# Side-chain swaps in a minibinder against a bacterial YkgJ family protein

The target, a YkgJ family cysteine cluster protein: MVQTDPTPDQPVLKDDSPFRFVCRDTLPCFTQCCRDVNIYLTPYDILRLRRALRIGSTEFLEKHTRHFLARTVNIPVVQLRMDEDTLRCMFVSDAGCTVYENRPWACRMFPLDLGSREGEYQLIAGKDRCLGLLESSSSSVGEWLEGQGVAPYVEMERLFQTVVPSSFKRGAPMDAGLGKIMFLAYDLDRFVEIIRDERFKTFYAVDEDTLRRALSDDEELLRLAFRYIRSQLEELYPVT

The starting binder, 77 residues long: MNLYELISLFLKLYRKGKPKKKERVVKVLKDIFPDLKEEIEEEAEELFSDVDDDDEDDDEEFILAMIDLIYLMYKKQ

Here is the predicted structure of the unmutated complex.
């Protein structure tokens, strides 16, 4: 069954709004939300997906994504690749998502999406296409999102925002070199090469305990990458 | 809301299937920049004019047009 786009008059939902939704593998629509979709990945999405596949970030980016810098502002954009012929997600099976526990933020939120204001949400699928919305089980939106495990994804994105130059946040464009530096957050294999280089400690101050944790814990590695990227962008975009 | 947060918001908006959702981008932007409604419509017509909804390669062109529109409106506010 081909999904159509939601109607333009979907209600605005908030954390305390009632939300009735349960997806089951017995529903006729099961797995249809994993076809012909546009999923844009955060650095933490990639960390979780490459962890699930037991591959490196560079291999994940090459095999499973299309990525580019936006043409004017040079912000990285990373999109999950779909099968070119069938338009299926590469991780969908008849039994469901093969990486379910590590699925991206967007997939965790489905059938909800972010609204236009802080704390607001909207449905991106209707009851005619997503039959899980006909189920009688209910919770608040906030309770349901908590159960979907979105909190670590939100937190890591907030940290990533701290690496973005203040001048860019105020509307000054970045050049492509800065966009490439930001891309290290997505490709931690490249960042590991930087921190293992003998010269790294001569150019970047980091204590041995932090470095040791980063090399043994990929979430600490991502946090260190954010700190490193921020310091590099601040050197290239000094305030004056 | 800064430029990065704005771009991130639109990239995190989940979009399924066809047709492409120019109308949703425009609607959300008008809510964010209510004083720029005419400018948003005018620039969207130009920026999305070459985006072919029937071509899957146009998905990248849609996102490029969307980010350009966001950037233009952010600069005009």
């Amino acid at each position: 069954m081909v999904q159509t786009d939601p109607t333009p008059d979907q209600p605005v939902l908030k954390d305390d709004s009632p939300f009735r939704f349960v997806c089951r593998d017995t529903l006729p629509c099961f797995t249809q939300c994993c076809r012909d979709v546009n999923i844009y990945l955060t650095p933490y999405d990639i960390l979780r997906l490459r962890r699930a596949l037991r591959i490196g970030s560079t291999e994940f980016l090459e095999k499973h994504t299309r990525h580019f810098l936006a043409r004017t502002v040079n912000i990285p954009v990373v999109q999950l690749r779909m099968d070119e012929d069938t338009l299926r997600c590469m991780f969908v099976s008849d039994a469901g998502c093969t990486v379910y526990e590590n699925r991206p933020w967007a997939c965790r939120m489905f059938p909800l999406d972010l609204g236009s204001r802080e704390g607001e949400y909207q449905l991106i699928a209707g009851k005619d296409r997503c039959l899980g919305l006909l189920e009688s089980s209910s919770s608040s939106v906030g309770e349901w999102l908590e159960g979907q495990g979105v909190a670590p994804y939100v937190e890591m994105e907030r940290l990533f925002q701290t690496v973005v130059p203040s001048s860019f946040k105020r509307g000054a464009p970045m050049d492509a070199g800065l966009g490439k530096i930001m891309f290290l957050a997505y490709d931690l294999d490249r960042f590991v090469e930087i921190i293992r280089d003998e010269r790294f400690k001569t150019f970047y101050a980091v204590d041995e305990d932090t470095l040791r944790r980063a090399l043994s814990d990929d979430e600490e590695l991502l946090r260190l990458a954010f700190r490193y990227i921020r310091s590099q962008l601040e050197e290239l975009y000094p305030v004056t | 809301m800064n430029l990065y947060e704005l771009i991130s918001l639109f990239l995190k908006l989940y979009r399924k299937g066809k047709p492409k959702k120019k109308e949703r981008v425009v609607k959300v932007l008008k809510d964010i920049f209510p004083d720029l409604k005419e400018e948003i419509e005018e620039e969207a017509e130009e920026l999305f004019s070459d985006v072919d909804d029937d071509d899957e390669d146009d998905d990248e062109e849609f996102i490029l047009a969307m980010i350009d529109l966001i950037y233009l409106m952010y600069k005009k506010q």

Binder helices 1 and 4 supply most starting contacts. Helix 1 meets the target's Y40, W105, L114, E157 and F168, while helix 4 lies along its R66 to V73 stretch. All structures and binding effects described here are computed predictions, not laboratory measurements. Each variant is compared with the parent sequence, the best design up to that point.

## 1. I7Q/K27R

This variant is predicted to bind far worse and has no reliable pose. Binder I7, in helix 1, grazes the target's V73, I75 and F168, a greasy patch that may suit glutamine poorly. Binder K27, in helix 2, only brushes target D9, and arginine keeps its charge.

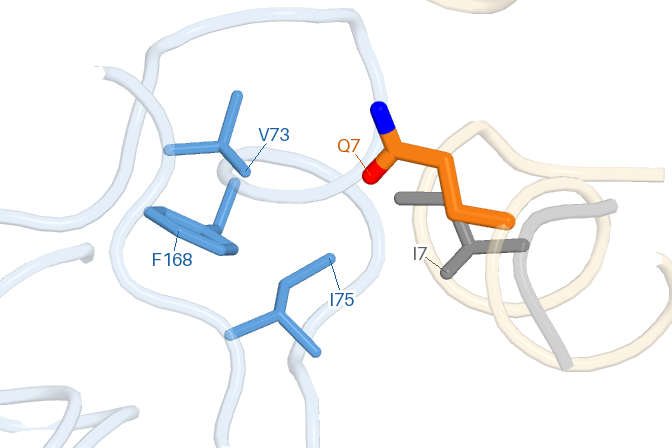
I7Q beside target V73, I75 and F168, with the old side chain gray, the new one orange and target residues blue. In every panel, a dashed line is a polar contact in that particular model; the text counts only contacts that most of the models share.

## 2. L3P/D68F

Computed binding drops steeply, and no dependable pose emerges. Binder L3 rests on target F168 and donates or accepts a backbone hydrogen bond at target K169; proline restricts the backbone and cannot donate. In helix 4, phenylalanine cannot reproduce binder D68's salt bridge to target R71 or hydrogen bond to target T72.

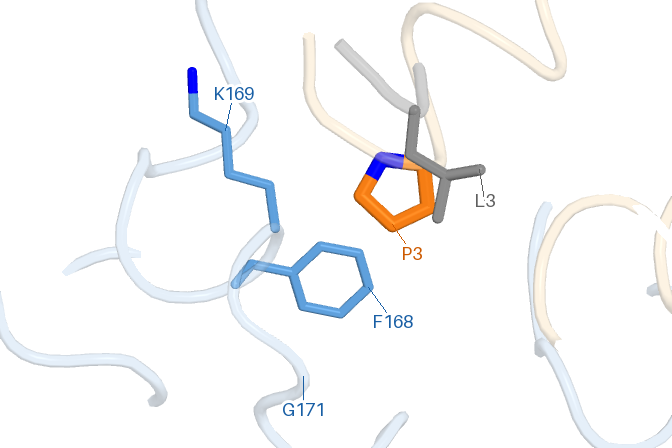
L3P near target F168, K169 and G171.

## 3. L13F/I67W

The pair brings a large predicted loss, with placement uncertain. Binder L13 skims the target's D113, L114 and Q122, while binder I67 sits against target A70. Either aromatic replacement may be too bulky.

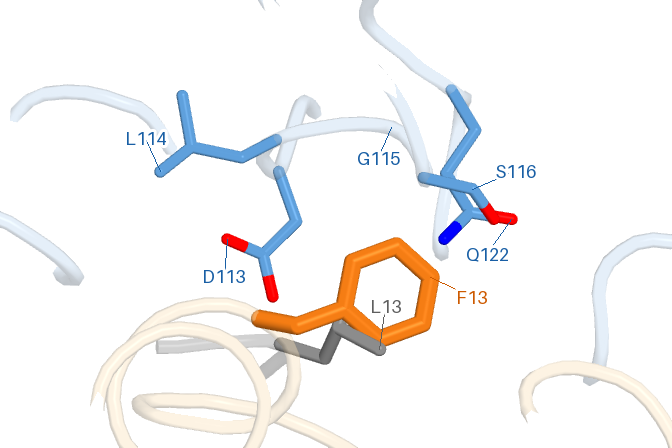
L13F near target D113, L114 and Q122.

## 4. D59I/A65H/D68A

Predicted binding falls sharply, again without a trustworthy pose. The swaps remove the helix 4 carboxylates that bond to target Q79, R71 and T72, and enlarge binder A65 beside target R71. Lost polar pairing is a plausible cause.

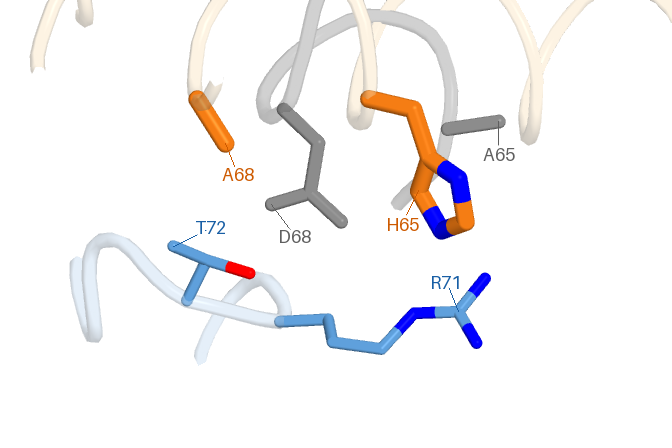
D68A and A65H beside target R71 and T72.

## 5. S8Y/K20I/Y74W

This combination is predicted to bind worse. Binder Y8 reaches target I75, P76 and Y186, where serine only grazed target E157. Binder W74 lies against target K169 but lacks tyrosine's hydrogen bond to that backbone, and binder loop position 20 makes no lasting contact either way. Binder L9 leaves target L114, perhaps offsetting the added contacts.

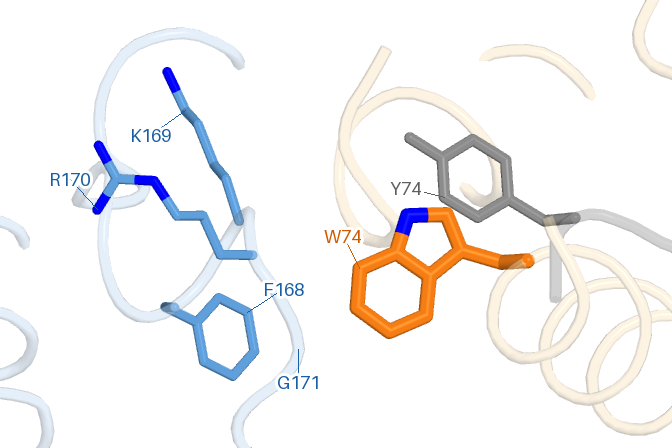
Y74W beside target F168, K169, R170 and G171.

## 6. Y14L/P19K/E60M

Computed binding is essentially unchanged, although the pose moves. Binder L14 gains a backbone hydrogen bond to target N38, and binder position 19 stays clear of the target. Binder M60 keeps glutamate's packing on target F68 without its salt bridge to target R66, suggesting that bridge is dispensable.

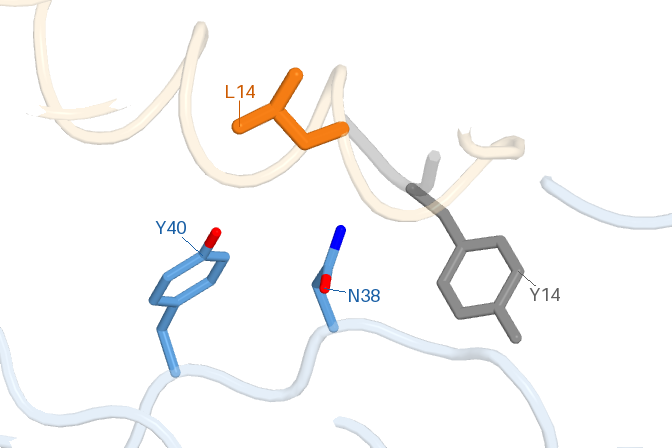
Y14L near target N38 and Y40, with the old binder overlaid on the new pose.

## 7. L11R/K27E

Neither a predicted gain nor a loss follows. Binder R11 lies on target Y40 as leucine did, presumably through its aliphatic stem. Binder position 27 remains peripheral, brushing target T7 instead of D9, and appears to tolerate charge reversal.

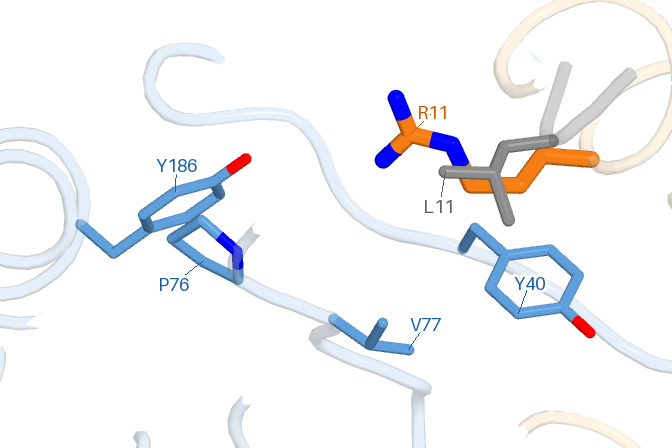
L11R near target Y40, P76, V77 and Y186.

## 8. L3R/D68S

The variant is predicted to bind much worse, and its pose is unresolved. Binder R3 brings positive charge toward target F168 and K169, while binder S68 cannot form a salt bridge with target R71. Every replacement of binder D68 accompanies a large predicted loss, though none is tested alone.

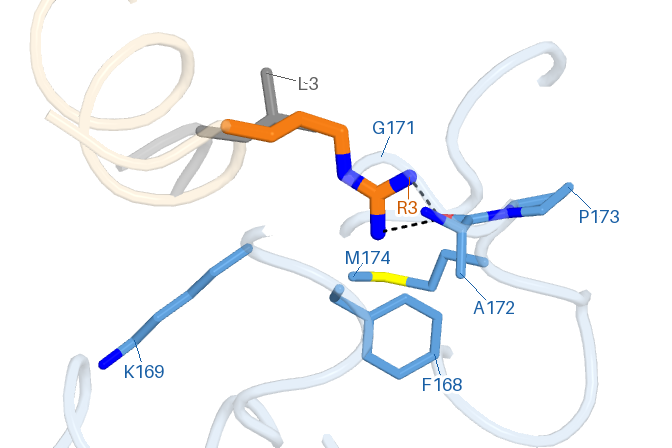
L3R near target F168, K169 and P173.

## 9. L13R/L64S

Computed binding goes up, and this variant becomes the parent sequence. Where leucine made only glancing contact, binder R13 forms a salt bridge with target D113 and a hydrogen bond to the target's L114 backbone. Binder S64 trades packing on target F68 and A70 for a hydrogen bond to the target's R71 backbone. Either new polar pairing could account for the result.

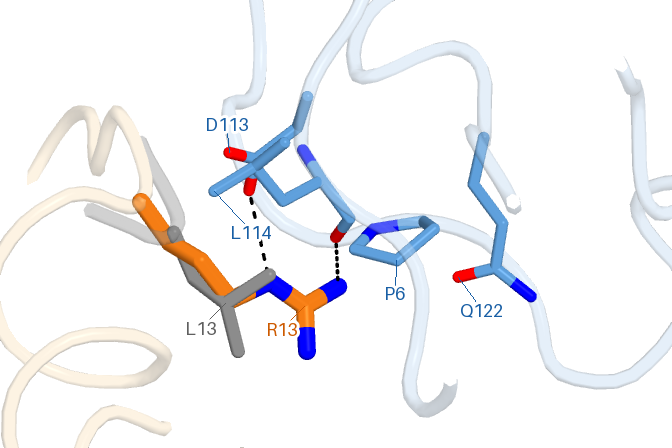
L13R beside target D113, L114 and Q122.

## 10. Y4Q/F10P

A large predicted loss results, so the parent sequence stays. Binder Y4 nestles among target Q161, V164, F168 and M182; glutamine hydrogen-bonds to target Q161 but no longer reaches target M182. Binder position 10 hardly meets target Y40 before or after, yet proline there probably distorts helix 1. The bridge from binder R13 to target D113 also disappears.

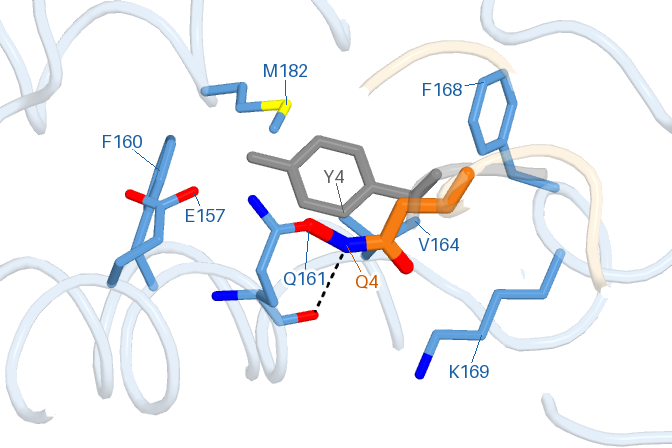
Y4Q among target Q161, V164, F168 and M182.

## 11. K21R/D59E

These conservative swaps give a predicted gain and are carried forward. Binder R21, in helix 2, hydrogen-bonds to target N38, which lysine scarcely reached. Binder E59 retains the bond to target Q79 but packs against target R66 instead of forming a salt bridge. Binder R15 gains target A106, F110 and I124, while binder R13 loses its bridge, leaving the decisive change unclear.

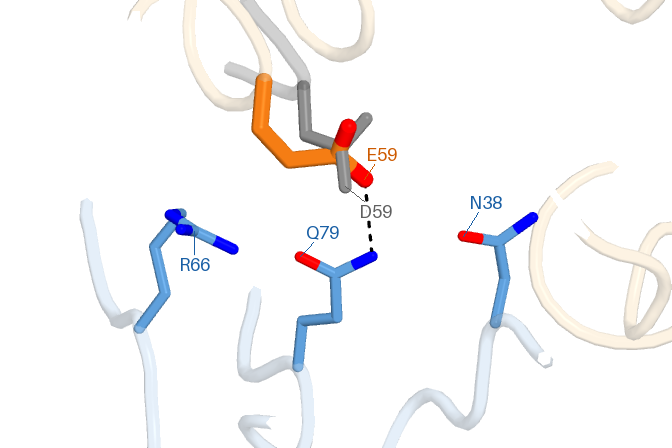
D59E near target N38, R66 and Q79.

## 12. K12H/Y14Q/Y74W

The trio is predicted to bind better and forms the new parent sequence. Binder H12 gives up lysine's salt bridge to target E157, keeps target W105 and L114, and adds packing on target A106 and M109 plus a hydrogen bond to target D113. A compact ring may suit this largely nonpolar pocket. Binder Q14 settles on target Y40, and binder W74 on target F168 and K169. Y74W also appears in variant 5's predicted loss, so its own contribution is unknown.

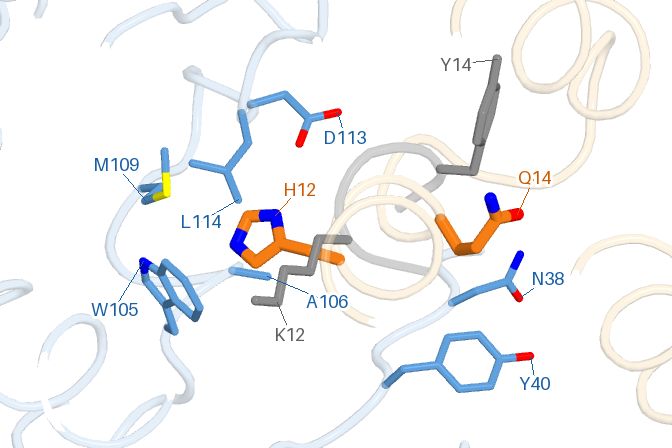
K12H and Y14Q near target Y40, W105, M109 and D113.

## 13. I7M/L9W/V28L

Computed binding goes down as the pose shifts. Binder M7 extends from target I75 to V73 and F168. Binder W9 exchanges target L114 for G115, and binder L28 loses valine's contact with target S116. The added bulk may displace helix 1, since binder Y4 loses target E157 and F160.

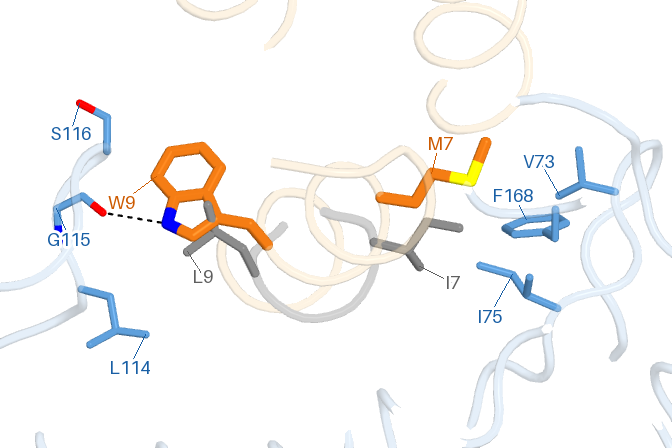
L9W and I7M near target I75, L114, S116 and F168.

## 14. H12F/E59D

Predicted binding holds level, and the parent sequence is retained. Binder F12 fills the same pocket as histidine without the hydrogen bond to target D113, suggesting that ring packing matters more. Binder D59 bonds to target Q79, whereas the parent's glutamate bonds to target Y40.

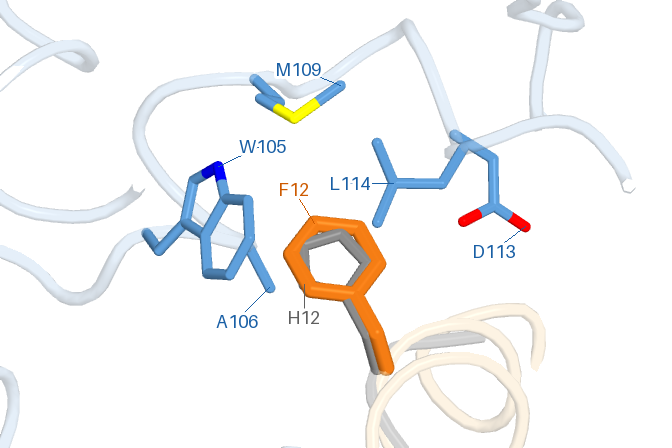
H12F among target W105, A106, M109, D113 and L114.

## 15. S8Y/I32Y

The outcome is a predicted loss, with an altered pose. Binder S8 hydrogen-bonds to target E157 and Q161, whereas tyrosine merely leans on target E157. In helix 2, binder Y32 loosens isoleucine's contact with target S116. Both variants containing S8Y fare worse, hinting that this position needs a small residue.

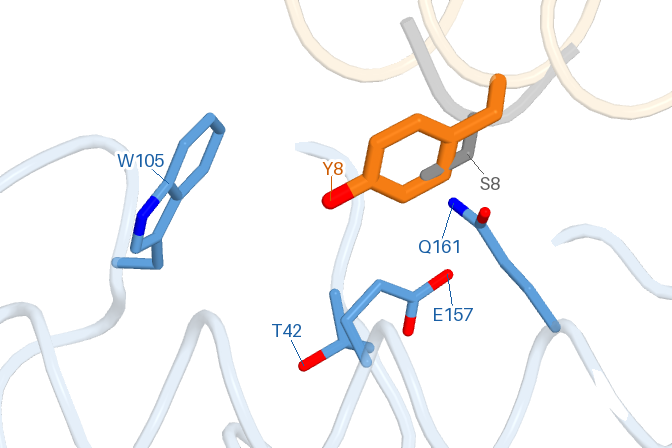
S8Y near target W105, E157 and Q161.

## What the target wants

The best design, variant 12, combines L13R/L64S, K21R/D59E and K12H/Y14Q/Y74W. It is predicted to bind far better than the start, with a confidently modelled interface.

Its sequence: MNLYELISLFLHRQRKGKPKRKERVVKVLKDIFPDLKEEIEEEAEELFSDVDDDDEDDEEEFISAMIDLIYLMWKKQ

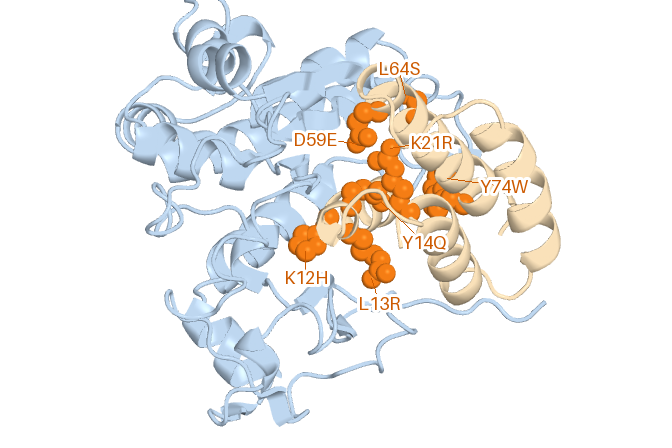
The final complex, with the target pale blue, the binder pale orange and side chains changed from the start as orange spheres.

Because swaps come in groups, individual preferences remain inferences. On binder helix 1, the predictions favor L3 and I7 against target F168 and I75, aromatic Y4 reaching target V164 and M182, and small, polar S8 beside target E157 and Q161. They also favor a ring at binder position 12 against target W105 and M109, and arginine at 13 facing target D113.

On binder helix 4, they favor an acid at 59, aliphatic I63 and I67 against target F68 and A70, serine at 64 by the target's R71 backbone, and D68 paired with target R71 and T72. Aromatics at binder 71 and 74 cover target P173 and K169, while binder positions 11, 27 and 60 appear permissive.

The predictions argue against proline in helix 1, removing the charge of binder D68, and bulky aromatics at binder positions 8, 9, 13, 32 or 67.